The target was the DabB protein from Mongoliitalea, or possibly one domain of it.

Target sequence: MSSRRNFIRNVALGSTLVAMPHVTFAGRSEQPMIHQVFFWLNQEVDVQEFIQEAQILSRIDTVKRFYIGTPAATVERDVIDSSYSIACTFFFDSVADEQKYQVDPQHLAFIERNSNKWSKVVVYDFTI

The site combined a helical stretch near the target's N-terminus with a helix and a strand near its C-terminus. The binder was a 93-residue minibinder of two helices and four strands.

Starting binder sequence: HEVTKEIYEEALGYIKAFIRIVAKIAEQFKEQGVEMSVEVEEDEEAIEAFIDLKIGSKILELEAEYDFDEEKFSYGIGLILLANKIQEVLAQQ

Predicted structure:
Amino acid sequence: MSSRRNFIRNVALGSTLVAMPHVTFAGRSEQPMIHQVFFWLNQEVDVQEFIQEAQILSRIDTVKRFYIGTPAATVERDVIDSSYSIACTFFFDSVADEQKYQVDPQHLAFIERNSNKWSKVVVYDFTI
Amino acid sequence: HEVTKEIYEEALGYIKAFIRIVAKIAEQFKEQGVEMSVEVEEDEEAIEAFIDLKIGSKILELEAEYDFDEEKFSYGIGLILLANKIQEVLAQQ
């Protein structure tokens, strides 16, 4: 038994607590994944300073690739949502590696220093 | 089976960091009446933090755990989303 406890689901206010998986399947390969994060920054935030602060995330051991940028100046089309301030894209070798990233001290420190700088965040996680 | 000093100090480090981050985020809403309470429980298997954020008549519950045997820190979703969740609840008041 790899975990002795499960997090209790937090049903108040629609919040959900998700237990970190730490089950290992010997002899199985795990699918690589992409973790994409879109930030809507508060008006007073300097975008270039935020990009510089976020570089620490690329140095976390499980992050295999990291891209960070702002909305591109493509021709306007109805399918393009350019309302975000910052987009980050992370490659991980597995879901387990993404979860190690989530609890990495440098990721926690990034949230601690910067959580007051955004008003909205959207995340997309998908396997490749 | 006995927990080493190194494992115990690592566990405390993660639990304290979690509490500190939640506290810093909740402080942004102190003038809007958000209050935080923390309970830390420890047994031979783990250290756990239970945090309640009181937002008017509502309570948002957060949890984190360091499991000594697995040497793994876990917490619920969305420290990155916590401020947004608080704002959402405040808007419903």

All structures and outcomes here came from computation, and no affinity was measured. Each variant was compared with the reference, the best design up to that point. Replacements always refer to the binder.

## Variant 1: R20A

R20, in the binder's first helix, lay against target E112 and formed a salt bridge with it. Replacing it with alanine was predicted to weaken binding, and the variant could not be placed reliably on the target. Alanine has neither the reach nor the positive charge of arginine, so the loss of the pairing with E112 was the likely cause.

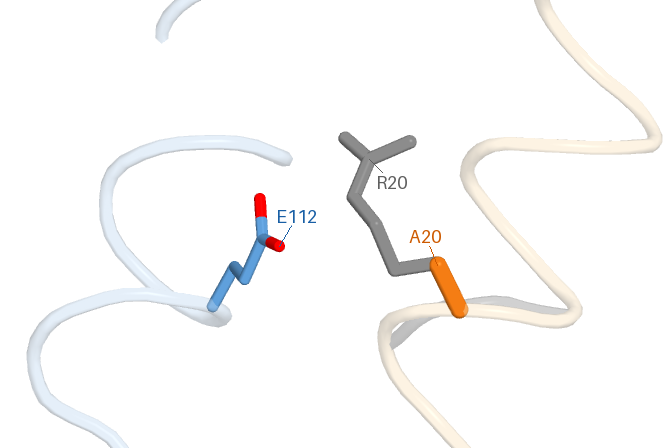
R20A near target E112, with the old side chain in gray, the new one in orange and target residues in blue. These views use one predicted model apiece and draw its polar contacts as dashes; the text goes by what most predictions agree on, which may be fewer bonds.

## Variant 2: A46V+E63D

A46, in the second strand, had no consistent contact with the target, while E63, in the third, grazed target I8. Predicted binding was essentially unchanged. The binder settled differently, with V46 against target R5, D63 against target F7 and binder F50 against target R4. These extra contacts with the N-terminal region apparently added little together.

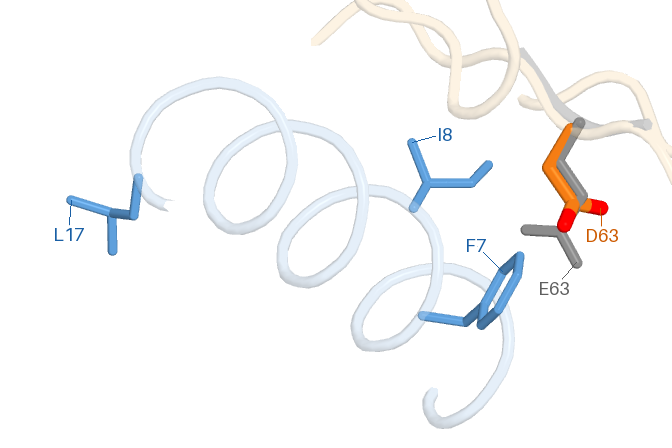
E63D with target F7, I8 and L17.

## Variant 3: I77L

I77 sat in the loop before the second helix and had no regular partner on the target. Leucine there made no appreciable difference to predicted binding, and it found no partner either.

As the binder repositioned, its K24 exchanged a hydrogen bond to the backbone of target E112 for a salt bridge with that residue. Binder R20 and I25 lost their packing against target E112 and S115, respectively. The gains and losses may have balanced.

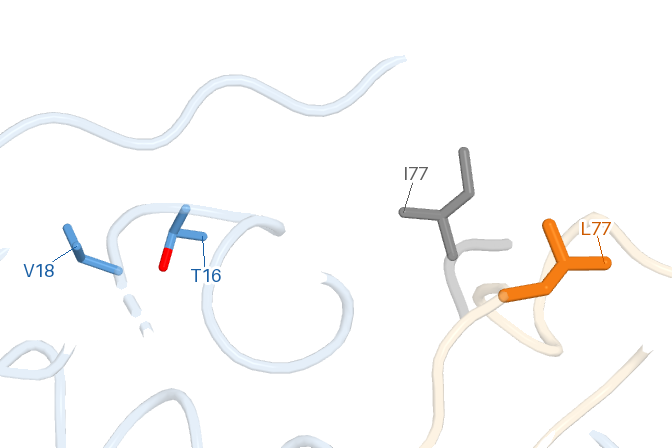
I77L with target T16 and V18.

## Variant 4: K72H+N84W

K72, in the fourth strand, did not engage the target. N84, in the second helix, hydrogen-bonded to the backbone of target S119. The pair of replacements left predicted binding about where it was. In an adjusted pose, H72 remained unengaged and W84 rested against target S119 and K120. The broad ring may have made up for the lost hydrogen bond.

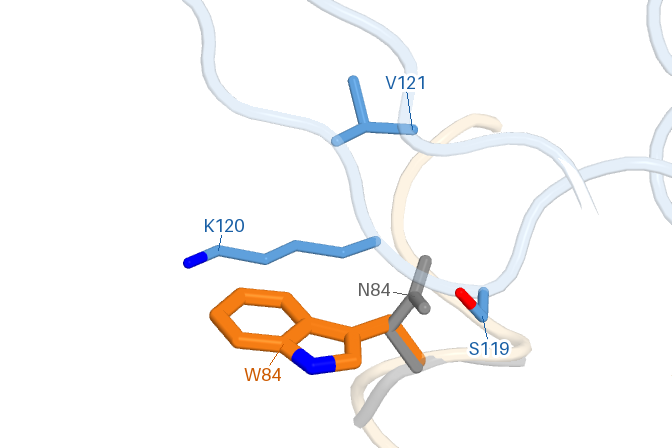
N84W with target S119, K120 and V121.

## Variant 5: L79Q

L79, early in the second helix, made a hydrophobic contact with target I111. Glutamine in its place was predicted to weaken binding, and no dependable model of the complex emerged. The two side chains are similar in size, which points to polarity as the problem. An amide pressed against isoleucine would give up hydrogen bonds to water and receive none from that side chain.

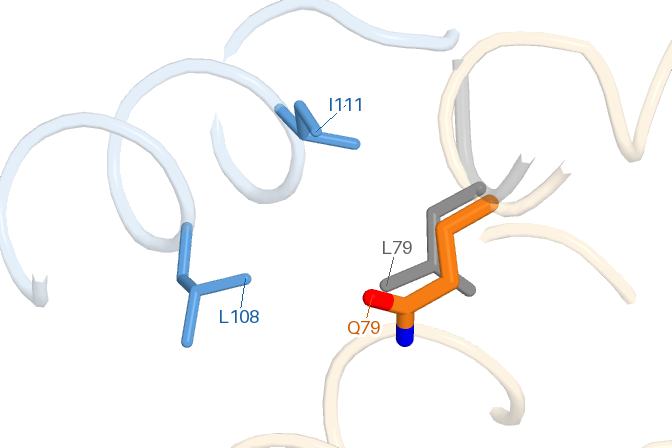
L79Q with target L108 and I111.

## Variant 6: I21V+K72R

I21, in the first helix, nestled against target L108 and E112, whereas K72 had no partner. The variant was predicted to bind about as well as the reference. V21 kept both contacts and R72 made none, so a slightly smaller branched side chain seemed adequate at position 21.

The binder moved, losing the packing of its R20 and I25 and the hydrogen bond from its K24 to the target backbone. Variant 3 had tolerated the same losses, suggesting that these contacts were dispensable.

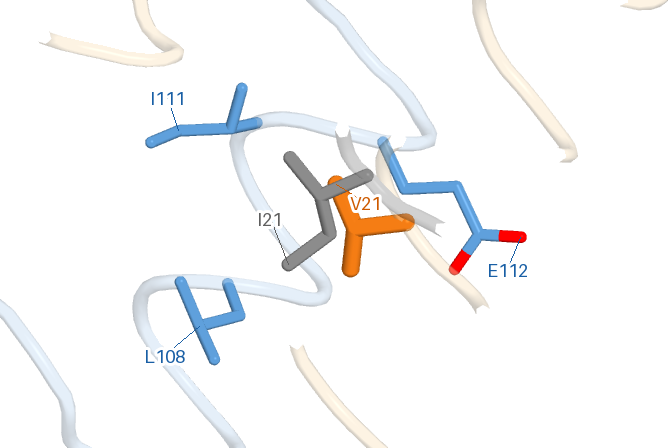
I21V with target L108, I111 and E112.

## Variant 7: E45Y+E48Y

E45 lay in a loop and E48 in the second strand, and neither touched the target consistently. Together, the tyrosines were predicted to strengthen binding. This variant became the reference, and both replacements were carried forward.

The binder's placement changed, but neither tyrosine formed a persistent contact, so the contacts did not explain the gain. Removing negative charge or favoring the strand's conformation might have helped. Neither replacement was tested alone, so the credit belonged to the pair.

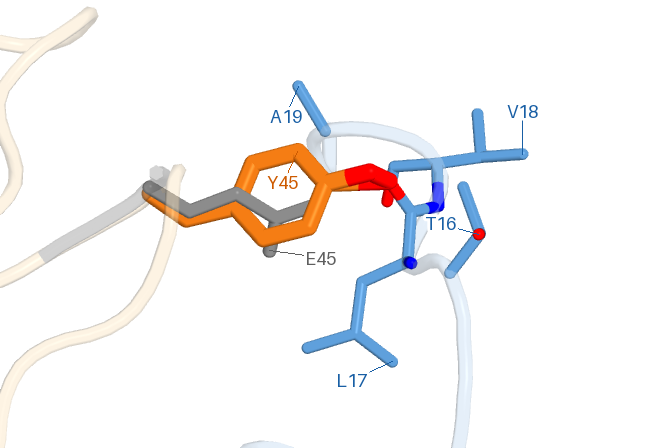
E45Y with target T16, L17, V18 and A19.

## Variant 8: K30E

K30, in the loop after the first helix, made no lasting contact with the target. Reversing its charge was predicted to weaken binding. E30 was also out of contact, but in the altered pose binder Y48 met target R5, and binder K24 lost its hydrogen bond to the backbone of target E112. That bond had been lost harmlessly before, so the effect was probably indirect and its cause remained unclear.

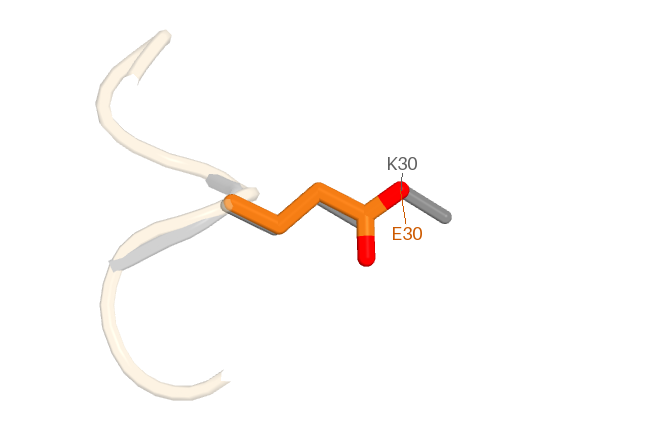
K30E, with no target residue near enough to show.

## Variant 9: Y75S

In the reference, Y75 of the fourth strand hydrogen-bonded to both the backbone and the side chain of target Q102 and leaned on target V103. Predicted binding weakened with serine, and the binder's position became uncertain. Serine keeps a hydroxyl but holds it close to its own backbone. Tyrosine's ring was probably needed both to carry that group out to Q102 and to cover V103.

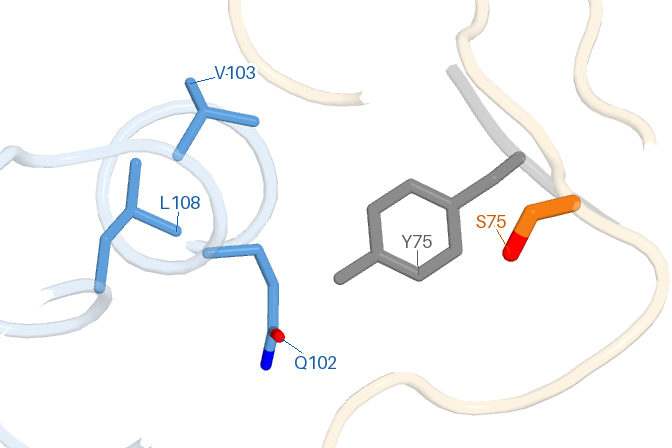
Y75S with target Q102, V103 and L108.

## Variant 10: A83K

A83, in the second helix, had no stable interaction with the target. Lysine at this position was predicted to strengthen binding greatly. The variant became the reference, now carrying E45Y+E48Y+A83K.

K83 hydrogen-bonded to the backbones of target S115 and W118 and lay along W118. With the binder reseated, its I80 also reached target I111, and its Q87 hydrogen-bonded to the backbone of target S119.

Backbone carbonyls at the end of a helix often lack partners and suit a positively charged donor. Lysine probably supplied one where the target's helix ended, while its hydrocarbon stem added packing that alanine was too short to provide.

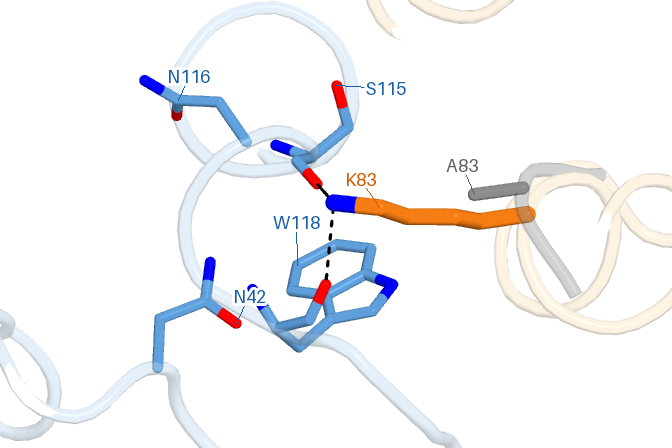
A83K with target N42, S115, N116 and W118.

## Variant 11: D69E+G78P

D69 and G78 both occupied loops and had no regular target partners. No clear change in binding was predicted. E69 stayed free, P78 only brushed target Q102, and binder E63 lost a contact with target F7. The loop before the second helix apparently accommodated a rigid proline without profiting from it.

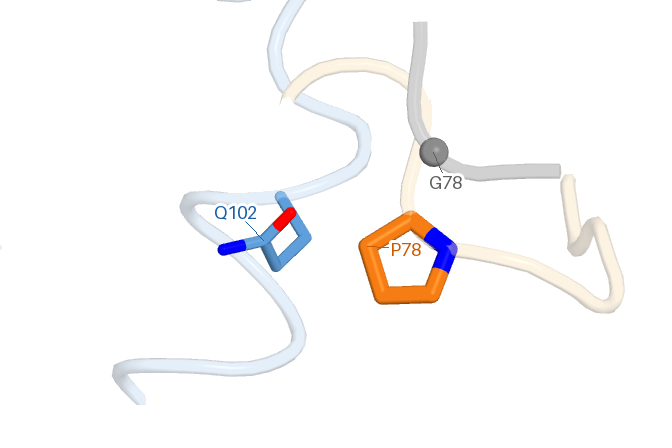
G78P with target Q102.

## Variant 12: K16G+D69E

K16, in the first helix, was not engaged with the target, and neither was D69. Predicted binding held level. Neither new residue made contact, although binder F73 gained packing against target L108 and binder E63 again left target F7. Glycine usually destabilizes a helix, but no such cost was evident in the predicted binding.

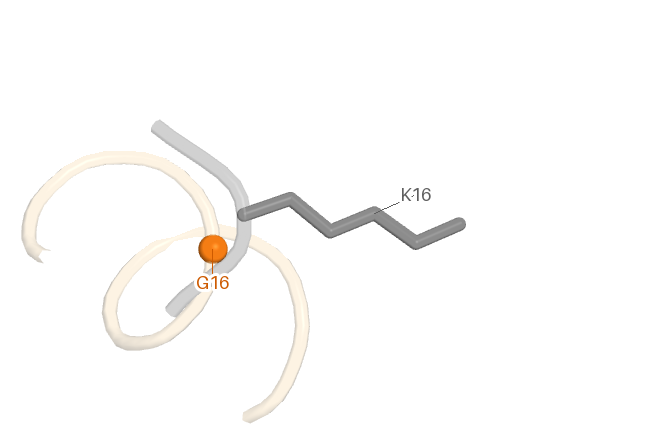
K16G, with no target residue within drawing range.

## Variant 13: K16G

Here the unengaged K16 was replaced on its own. Once more, the prediction roughly matched the reference. G16 made no contact, and binder F73 again reached target L108. That contact thus arose without D69E, but seemed to offer no net benefit.

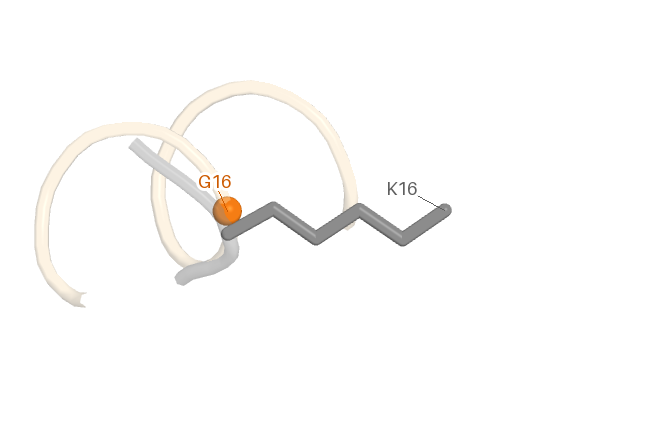
K16G alone, with no target residue close by.

## Variant 14: K30E+I47M

Neither K30 nor I47, in the second strand, had a lasting target contact. The combination was predicted to leave binding much the same, and both new residues stayed out of the interface. Binder Y75 added packing against target Q102 and L108, while binder F50 and E63 parted from target R4 and F7, respectively.

K30E had lowered predicted binding in variant 8. Its effect evidently depended on context, perhaps on the anchoring now supplied by K83, although I47M might also have contributed.

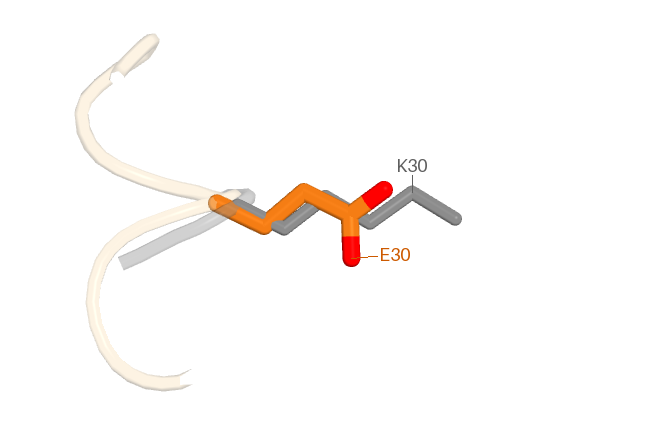
K30E, with no target residue nearby.

## Variant 15: E27A+K30E

E27, in the first helix, lacked a target partner, as did K30. This pairing was also neutral for predicted binding. Neither A27 nor E30 engaged the target, and binder E63 lost touch with target F7. Since E30 was now tolerated alongside a different replacement, a fixed need for positive charge at position 30 seemed unlikely.

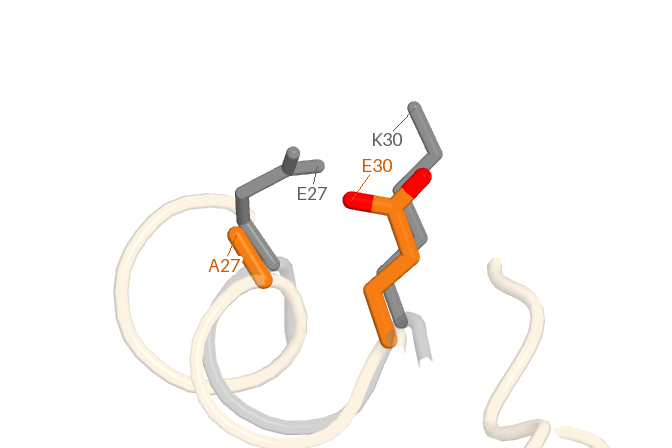
E27A and K30E, with no target residue close enough to appear.

## Variant 16: I47M+V89L

I47 and V89, the latter late in the second helix, had no sustained contact with the target. Predicted binding stayed about the same. M47 and L89 formed no new contacts, so these hydrophobic exchanges probably left the binding surface much as it was.

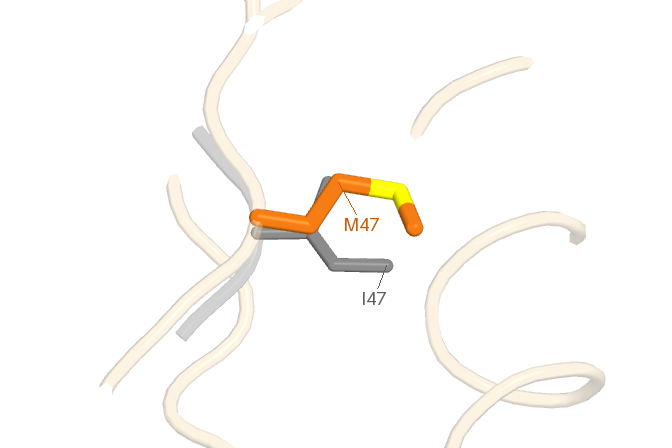
I47M, with no target residue in the vicinity.

## Variant 17: Q28S+F50L

Q28, in the first helix, hydrogen-bonded to target S115 and rested against target N116. F50, in the second strand, lay against target R4. Shortening both was predicted to weaken binding.

Neither S28 nor L50 kept a contact. Binder K83 also lost its packing against target W118, and binder E63 left target F7. The replacements were not separated, but variant 14 had tolerated losing the F50 contact, which hinted that the disturbance around Q28 and K83 mattered more.

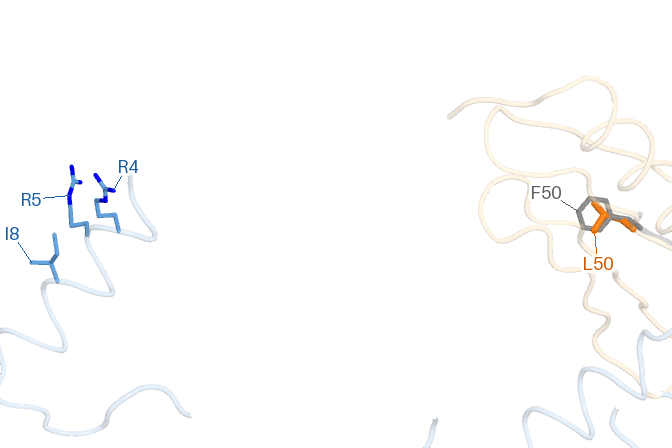
F50L with target R4, R5 and I8.

## The final design and its interface

The best design overall was variant 10, carrying E45Y+E48Y+A83K. It was predicted to bind far more strongly than the starting binder, and its interface was modelled with confidence.

Final binder sequence: HEVTKEIYEEALGYIKAFIRIVAKIAEQFKEQGVEMSVEVEEDEYAIYAFIDLKIGSKILELEAEYDFDEEKFSYGIGLILLKNKIQEVLAQQ

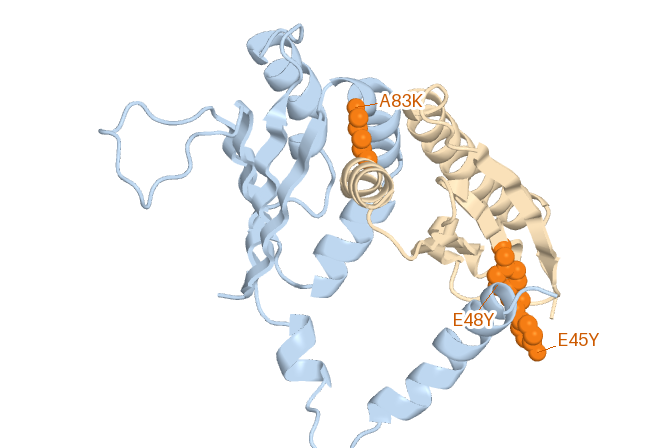
The final complex, with the target in pale blue, the binder in pale orange and the side chains changed from the start as orange spheres.

The predictions favored an interface centered on the target's C-terminal helix and the residues just after it. Single replacements supported a long, positive side chain at binder position 20 for target E112, a tyrosine at 75 for target Q102 and V103, and a hydrophobic residue at 79 for target I111. The largest predicted gain came from lysine at 83, which reached the backbones of target S115 and W118.

Around these, binder I21 covered target L108, with valine also tolerated. Binder I80 fitted against target F39, I111, W118 and V121, and binder L81 adjoined V121, though neither was varied. Binder N84 and Q87 hydrogen-bonded to the backbone of the target's strand. At the N-terminal region, binder D52 formed a salt bridge with target R4, and binder Y48 now touched target I8. The tyrosines at 45 and 48 were favored as a pair, for uncertain reasons.

The predictions argued against truncating binder R20 or Y75, making position 79 polar, or shortening Q28 and F50 together. They favored preserving the hydrophobic contacts and surrounding them with polar side chains long enough to reach the target's charged groups and exposed backbone.